The target was a DUF4363 family protein from Ammoniphilus sp. CFH 90114.

Target sequence, whose residues carry no prefix: MLLVSCVNPFKVPMTEQQDIKSWILKAEKEISKDNWREAQKIGNELSDGWGSIRKRISLNASSDEMTQMDIAIEQFKVYVKEEDKTVALAEVERLKQLWQTLASL

Starting antibody Fv, with heavy (H:) and light (L:) chains each numbered sequentially: VH: QVQLQESGPGLVKPSETLSLTCTVSGYSISSGHVWGWIRQPPGKGLEWIGSIGRHRKTLYNPSLKTRVTISVDTSKNQFSLKLSSVTAADTAVYYCARPLWGQLGPQLDNENSREIWGQGTMVTVSS VL: QSALTQPPSASGSPGQSVTISCTGTSSDFGDYSPVSWYQQHPGKAPKLMIYEVSKRPSGVPDRFSGSKSGNTASLTVSGLQAEDEADYYCSSLDDDANLVFGGGTKLTVL

The predicted pose of the binder on its target:
């Protein structure tokens, strides 16, 4: 299935915007089901995808917006590792808001 | 259709400041894209000079950084390049561009997001 | 002072395929670094042929294709035609988001 959007998914950096939103939504679903191992994998994917996108939007995003996203992703990974559903879902809502701002750029 | 056009003096004396303007038509420069300057010495390769993005945030080629200023005039729909203390090594064709790399998502191949270059202007640094 | 290394020249006969390489340092070509390829005919501005490693803008023939593996990106021009004779440049963003270009490859159609 990995050939749907581009030649090789390991060589397709520009799906990260779509992946980040999808991963945030998937994280919400997986946390709601208590699928903590899957939520941890999503946290790592968010961290990697954001690192790549951060480079591309650095001239359009404010330093504050980028820093808030950096922090939100790292805090999300902590709450997921601690398996704290209430705090993890609250952080998912914060991730949605931050991403909506960044993706509008 | 969106177009970019460079303008400015074609001859600049050594030690003076090279000043170029890029006029953008068919698109508002304030709409969140990145705007850049690239140069090419005769017979040589492309060299990025710098870029300016939203909120006038700039990024400059480290090898030129101390001599470069890029700015935007939204009222004229223009962005500009100033390169101070020029020498013969600054002789080049200068291009302005709206590159793709400052944009996100699946909108990258339409008129409002596609990469666009000006036609270039030759600047010679000579006594 | 290019961080991206390209061969200075490449050649092929009409109808053949030619591949031009672009090799960066480890930080220039991470898994998600964008790669673009530009075609430049004499006296003209560069034209974007490939973006995001392998995507073609509208109007670029599908005989132009791009790929990347590790620290090496490749542009392949199949079905070589006389008008493909030009200079070709790769570009990417380094770790600090500086735009970097390869040194360029002169493609000759024999």
């Amino acid at each position: 299935m990995l050939l749907v959007s581009c030649v090789n998914p390991f060589k397709v950096p520009m799906t990260e915007q779509q992946d980040i939103k999808s991963w945030i939504l998937k994280a919400e679903k997986e946390i709601s089901k208590d699928n903590w191992r899957e939520a941890q994998k999503i946290g790592n994917e968010l961290s990697d995808g954001w690192g790549s996108i951060r480079k591309r939007i650095s001239l359009n995003a404010s330093s504050d917006e980028m820093t808030q996203m950096d922090i939100a992703i790292e805090q999300f990974k902590v709450y997921v590792k601690e398996e704290d559903k209430t705090v993890a879902l609250a952080e998912v809502e914060r991730l949605k808001q931050l991403w909506q701002t960044l993706a509008s750029l | 259709q969106v177009q970019l056009q460079e303008s400015g003096p074609g001859l600049v004396k050594p030690s003076e400041t090279l000043s170029l303007t890029c006029t953008v038509s068919g698109y508002s420069i304030s709409s969140g894209h990145v705007w850049g300057w690239i140069r090419q010495p005769p017979g040589k390769g492309l060299e990025w000079i710098g870029s300016i993005g939203r909120h006038r945030k700039t990024l400059y080629n480290p090898s030129l950084k101390t001599r470069v200023t890029i700015s935007v005039d939204t009222s004229k729909n223009q962005f500009s390049l100033k390169l101070s203390s020029v020498t013969a090594a600054d002789t080049a064709v200068y291009y302005c561009a709206r590159p793709l790399w400052g944009q996100l998502g699946p909108q990258l191949d339409n008129e409002n997001s596609r990469e666009i270059w000006g036609q270039g202007t030759m600047v010679t640094v000579s006594s | 002072q290019s961080a991206l290394t390209q061969p200075p020249s490449a050649s092929g006969s009409p109808g053949q395929s030619v591949t031009i390489s672009c090799t960066g340092t480890s930080s220039d070509f991470g898994d998600y670094s964008p790669v673009s390829w530009y075609q430049q005919h004499p006296g003209k501005a560069p034209k974007l042929m490939i973006y995001e490693v392998s995507k073609r803008p509208s109007g670029v023939p599908d005989r132009f294709s791009g790929s990347k593996s590790g620290n090496t990106a490749s542009l392949t021009v199949s079905g070589l035609q006389a008008e493909d004779e030009a200079d070709y440049y790769c570009s990417s963003l380094d770790d600090d988001a500086n735009l970097v270009f390869g040194g360029g490859t002169k493609l000759t159609v024999l």

Structures and outcomes were computed rather than measured, with each edit's effect inferred from how a model rated the predicted interface.

The first variant combined H:V34T, H:G53V and H:R54Q, and was predicted to bind worse than the starting design. Originally, H:V34 had rested against target L59, while H:R54 had hydrogen-bonded to the backbone of L59 and N60 and formed a salt bridge with E65. The variant could not be placed reliably, so its contacts were unknown. Lost charge, added polarity beside L59 or crowding at H:53 could each have contributed.

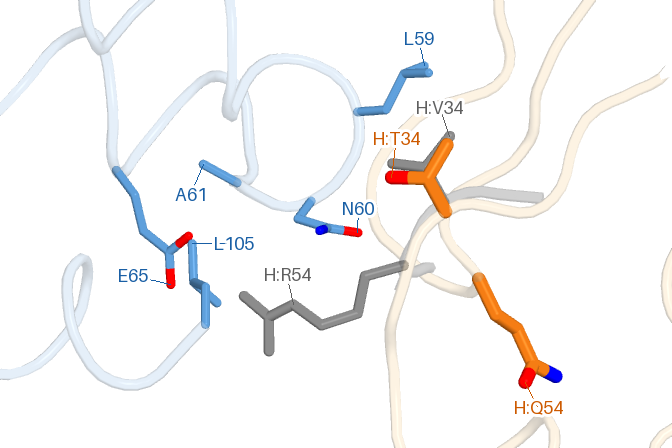
H:R54Q and H:V34T are laid onto the earlier pose, with old side chains in gray, new ones in orange and target L59, N60, A61, E65 and L105 in blue. The close-ups each come from a single predicted structure, whose polar contacts are dashed; some don't hold up in repeat predictions, and the text doesn't count them.

H:G53L, made alone on the starting design, also brought a predicted loss. The glycine had only grazed target L59 and N60, and the leucine variant had no dependable pose. Glycine fits tight spaces and unusual backbone angles, so leucine may have been too bulky or too restrictive.

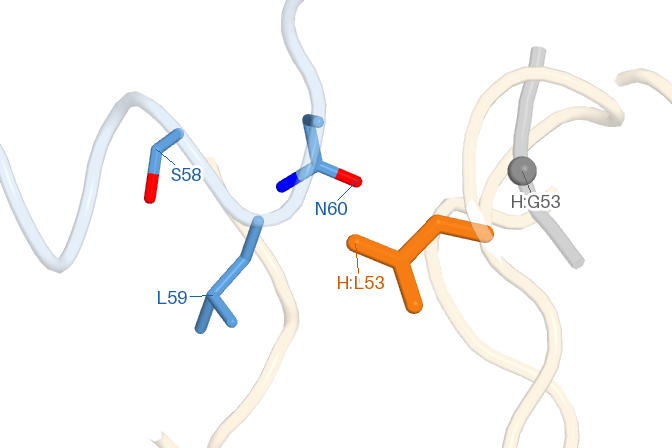
H:G53L is shown with target S58, L59 and N60.

L:K55I gave a predicted gain and became the current lead. Both lysine and isoleucine merely brushed target M14, so local contacts did not explain the result. The pose moved, however: L:S33 gained a hydrogen bond to target K55, and L:L93 transferred its packing from target R56 to K55. The benefit may have been indirect.

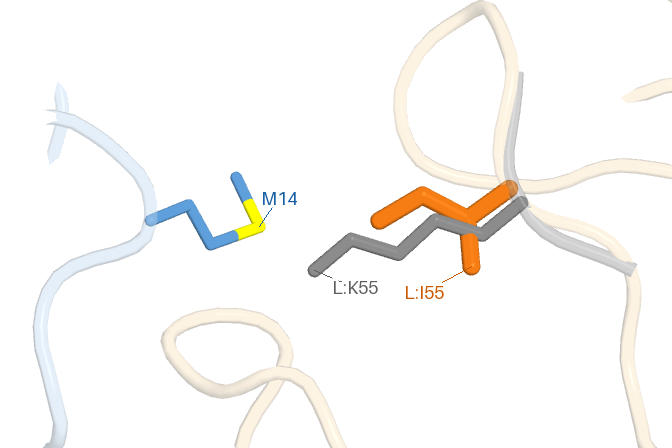
L:K55I is shown near target M14, with the old binder laid onto the new pose.

With H:G32R, H:R54L and H:Q103K added, the design was predicted to bind better, and all three edits were carried forward. Where glycine had scarcely reached target N60, H:R32 hydrogen-bonded to its backbone, lay against N60 and L105, and formed a salt bridge with E65. H:L54 kept the backbone pairing with target L59 and extended its packing from N60 to A61 and S62. H:K103 replaced a marginal contact by leaning on L105 and bonding through its backbone to R56. The pose also shifted. Arginine at H:32 plausibly served the acidic E65 while leucine covered the neighbouring surface, but this variant could not apportion the credit.

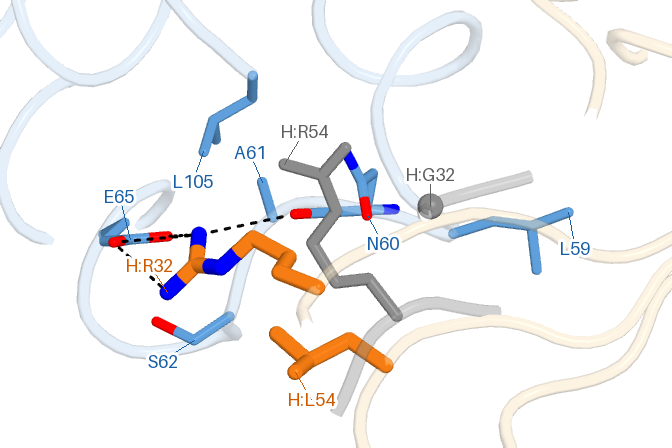
H:R54L and H:G32R are shown with target L59, N60, A61, S62, E65 and L105.

Two reversions, H:L54R and H:K103Q, came with L:P34G and produced a predicted loss. H:R54 reached target L105 but no longer covered A61 and S62, H:Q103 left L105, and L:G34 gave up the proline's packing on R56. In the altered pose, the unedited H:R32 lost its salt bridge with E65 and its bond to the N60 backbone, so part of the cost may have arisen away from the edits.

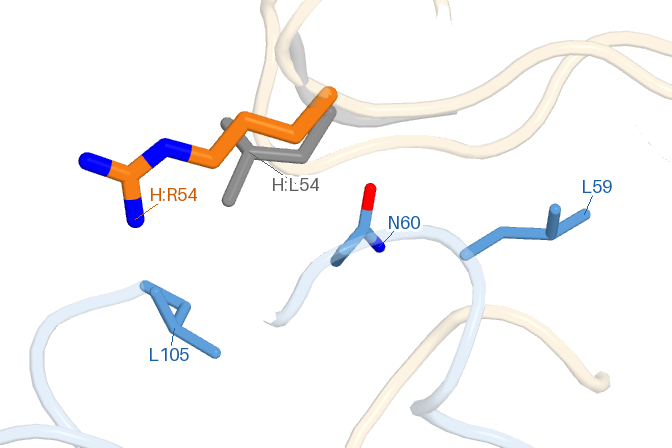
H:L54R is shown with target L59, N60 and L105, with the old binder laid onto the new pose.

The variant carrying H:G102D, H:L104K and H:G105A was predicted to bind much worse. In the current lead, H:L104 had nestled among target I53, R56, I57, W99 and A103, and the backbone of H:G102 had bonded to R56. No trustworthy pose emerged for the variant. Placing a charge in that largely hydrophobic patch was a likely cost, and replacing two glycines may also have strained the loop.

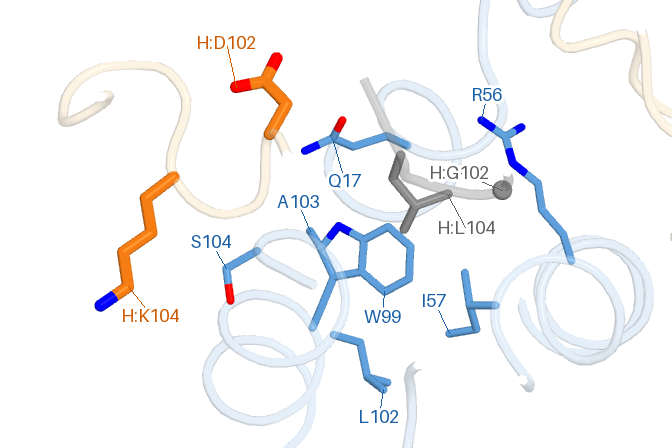
H:L104K and H:G102D are laid onto the earlier pose, with target residues including R56, I57, W99 and A103.

L:S33Q and L:L93Q together yielded a predicted gain and joined the current lead. The serine had only skimmed target E16, whereas L:Q33 hydrogen-bonded to R56 and the S52 backbone, and used its own backbone to bond to Q17. L:Q93 lay against R56, as the leucine had. The pose readjusted, adding bonds from the H:R32 and H:L54 backbones to N60 and from H:W101 to the R56 backbone, while some other contacts lapsed. Glutamine's longer polar side chain seemed to suit this region, although neither edit was tested alone.

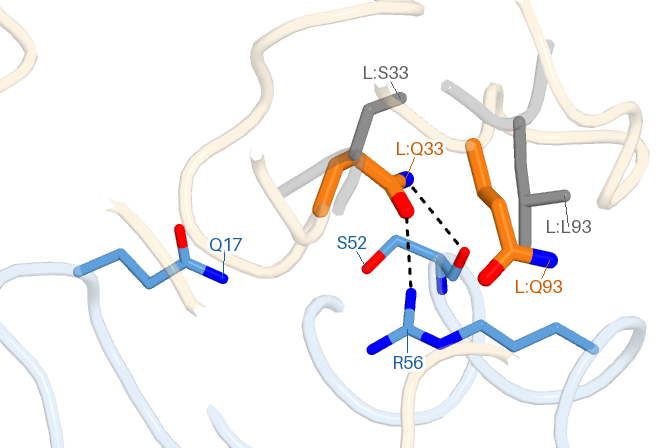
L:S33Q and L:L93Q are shown with target Q17, S52 and R56.

Combining L:Y32N, L:D95S and L:A97E led to a large predicted loss. L:Y32 had packed among target Q18, D19, I20, W23, G49 and I53 and hydrogen-bonded to W23. In a shifted pose, asparagine exchanged all of this for contact with S52, keeping only the backbone bond to R56. L:E97 gained hydrogen bonds to target S58 and L59, and L:95 stayed peripheral. Losing the broad aromatic ring probably outweighed the new bonds.

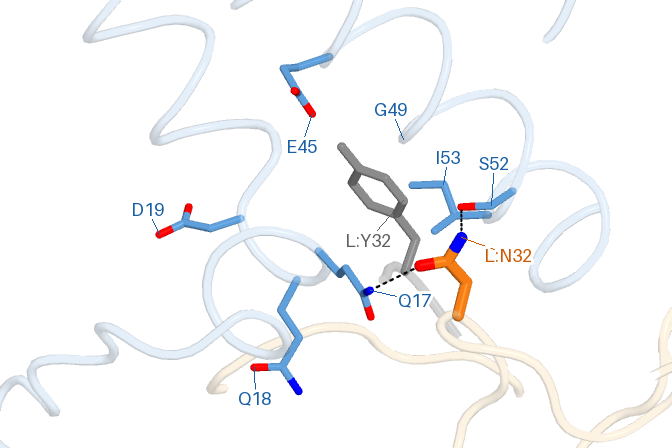
L:Y32N is shown with target Q17, Q18, D19, E45, G49, S52 and I53.

H:G102R alone was predicted to bind worse. The arginine reached target L102, A103 and L105 and hydrogen-bonded to the L102 backbone, but the bond from the glycine's backbone to R56 disappeared. The loop shape that glycine allowed may have been worth more than the extra surface.

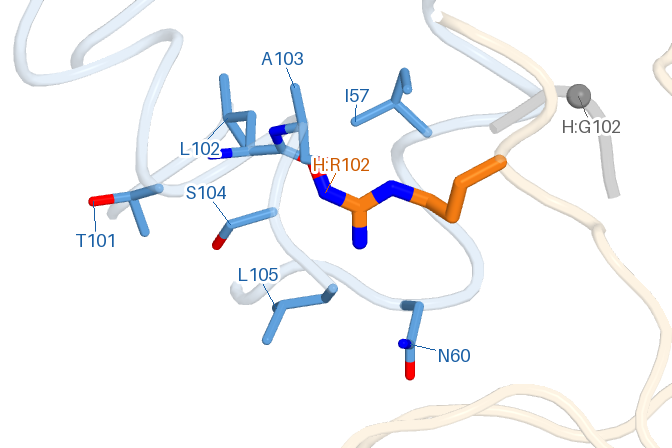
H:G102R is shown with target residues including L102, A103 and L105.

L:V53I left predicted binding essentially unchanged and was not kept. The valine's packing on target Q17 was lost, along with the contacts of L:D31 with Q18 and the backbone bond from L:Q33 to Q17. This suggested that those contacts carried little weight.

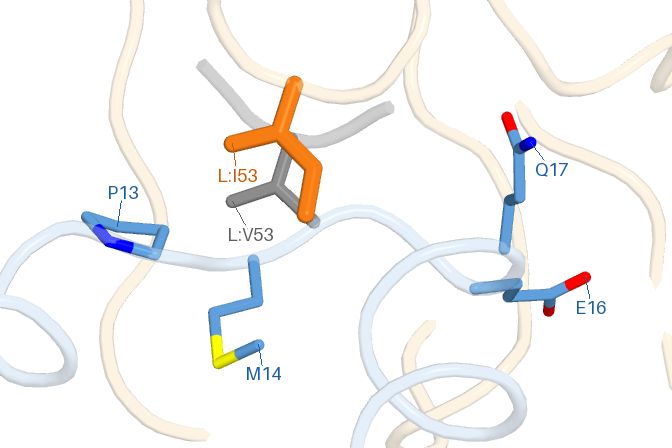
L:V53I is shown with target P13, M14, E16 and Q17.

For H:R32F, H:V34T and H:W101L together, the predicted loss was large. H:R32 had engaged target N60, E65 and L105, H:V34 had lain against L59 and N60, and H:W101 had touched L59 while bonding to the R56 backbone. The variant's placement was too uncertain to read. Phenylalanine cannot form a salt bridge and leucine lacks tryptophan's hydrogen-bond donor, so several supports may have failed at once.

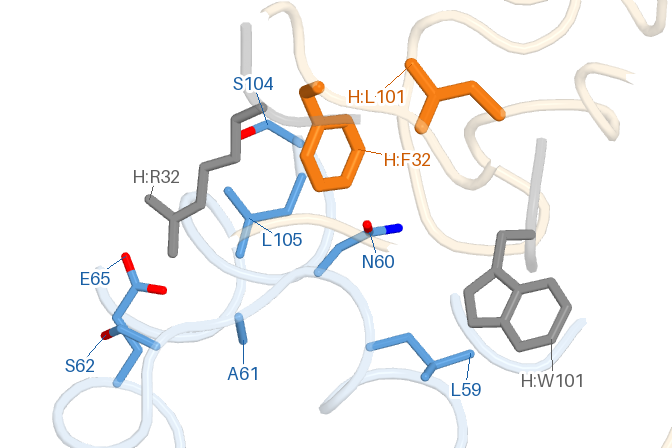
H:R32F and H:W101L are shown with target residues including L59, N60, E65 and L105.

With H:G53Y, the design was predicted to bind far worse. Glycine had again sat just within reach of target L59 and N60, and its replacement again left no reliable pose. Valine, leucine and tyrosine had all accompanied predicted losses here, the latter two as single edits, which pointed to a need for glycine's small size or flexibility.

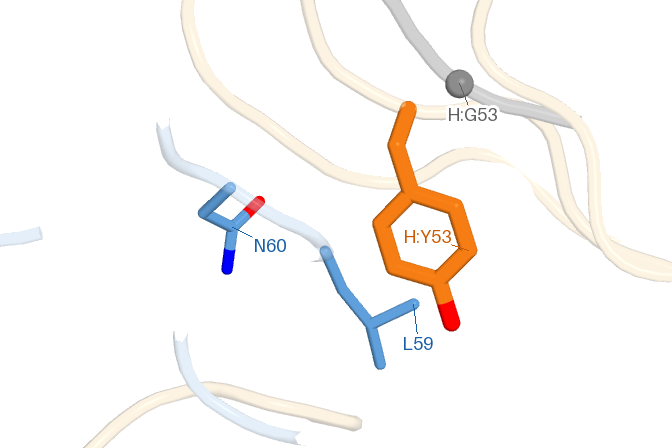
H:G53Y is shown with target L59 and N60.

The single edit H:R32L caused a large predicted loss. Leucine retained the bond from its own backbone to target N60 and the packing on L105, but lost the salt bridge with E65 and the side-chain bond to the N60 backbone. Packing elsewhere on S62 and Q17 also lapsed. Because only one residue changed, this was good evidence that arginine's charged, hydrogen-bonding tip mattered.

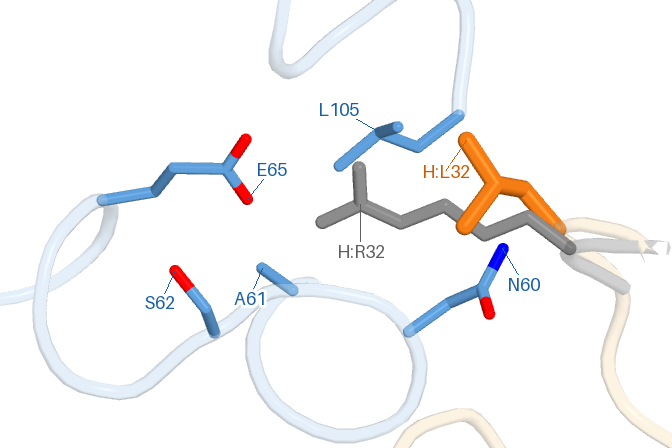
H:R32L is shown with target N60, A61, S62, E65 and L105.

A variant with H:L54R, L:Q33K and L:P34G was predicted to bind much worse. H:R54 formed a salt bridge with target E65 but gave up A61 and S62. L:K33 made none of the glutamine's hydrogen bonds, and L:G34 hardly reached R56. Lysine may have been unwelcome beside the positive R56, and the new salt bridge did not rescue the combination.

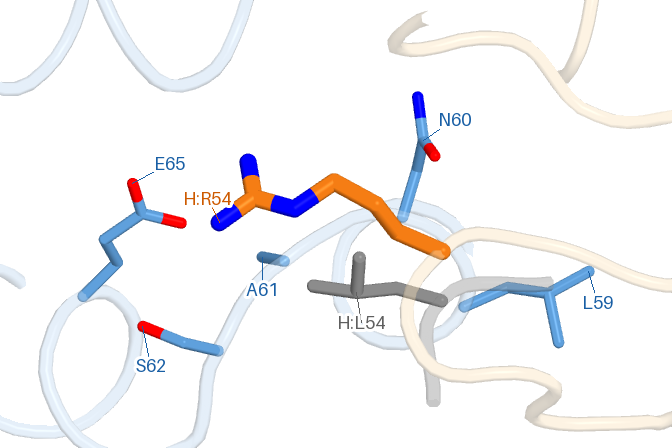
H:L54R is shown with target L59, N60, A61, S62 and E65.

H:L54R, this time with H:K103T and L:A97G, gave another large predicted loss. Threonine lost the lysine's packing on target S104 and L105, and glycine lost the alanine's packing on target K55 and R56. As the pose moved, H:R54 left A61 and S62 and paired with E65, while H:R32 lost that salt bridge. The two arginines may have interfered with each other, though H:L54R was never tried alone.

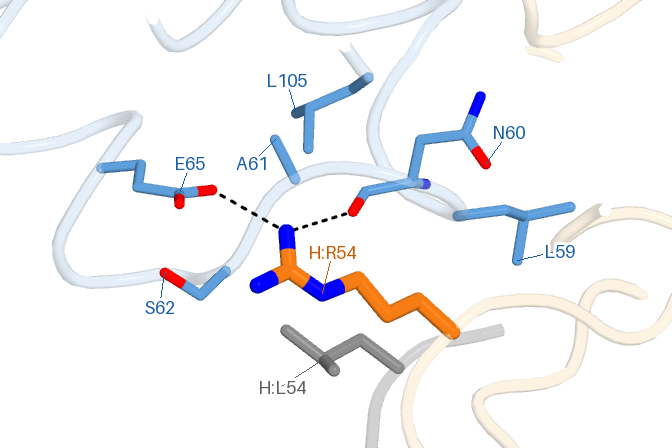
H:L54R is shown with target L59, N60, A61, S62, E65 and L105.

L:D31N made no appreciable difference to predicted binding, and the current lead stayed. Aspartate had rested on target Q18 and paired with it backbone to backbone, whereas asparagine only grazed E16 and Q18. As with L:V53I, this contact appeared dispensable.

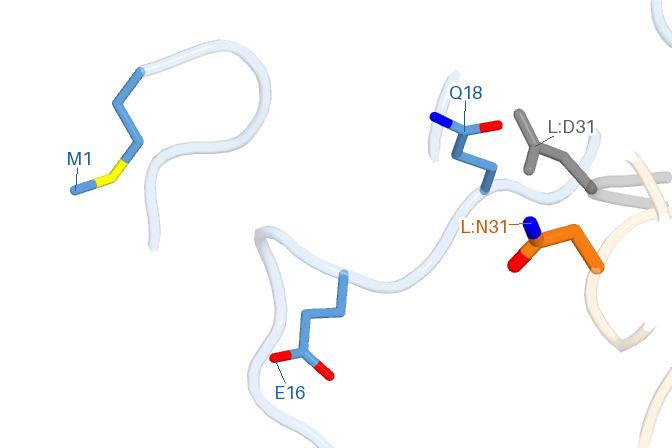
L:D31N is shown with target M1, E16 and Q18.

The best design overall carried H:G32R, H:R54L, H:Q103K, L:S33Q, L:K55I and L:L93Q. It was predicted to bind far better than the starting design, and its interface was modelled with moderate confidence.

Final sequence: VH: QVQLQESGPGLVKPSETLSLTCTVSGYSISSRHVWGWIRQPPGKGLEWIGSIGLHRKTLYNPSLKTRVTISVDTSKNQFSLKLSSVTAADTAVYYCARPLWGKLGPQLDNENSREIWGQGTMVTVSS VL: QSALTQPPSASGSPGQSVTISCTGTSSDFGDYQPVSWYQQHPGKAPKLMIYEVSIRPSGVPDRFSGSKSGNTASLTVSGLQAEDEADYYCSSQDDDANLVFGGGTKLTVL

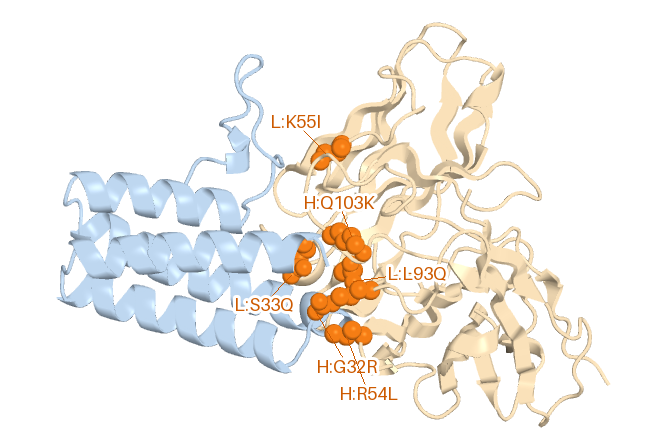
The whole final complex is shown with the target in pale blue, the binder in pale orange and side chains that differ from the start as orange spheres.

The predictions favored a binder that held the target's stretch from K55 to E65, especially R56, L59 and N60, with support from the surfaces around W23 and W99. Single edits gave the clearest preferences: arginine at H:32 to reach E65 and N60, and glycine at H:53 and H:102. Isoleucine was also favored over lysine at L:55, for no evident local reason.

Grouped edits suggested the rest less firmly. The predictions favored leucine at H:54 along N60 to S62, hydrophobic side chains at H:34 and H:101 against target L59, leucine at H:104 against W99, and a long side chain such as lysine at H:103 beside L105. On the light chain, they favored tyrosine at L:32 near W23, with L:Q33, L:P34, L:Q93 and L:A97 around R56.

They disfavored bulk at H:53 and H:102, a hydrophobic replacement for H:R32 and, within combinations, a second arginine at H:54, lysine at H:104 or L:33, and removal of the L:Y32 ring. The contacts of L:D31 and L:V53 with target Q18 and Q17 could be lost at little predicted cost, while new contacts repeatedly failed to make up for disturbing the central ones.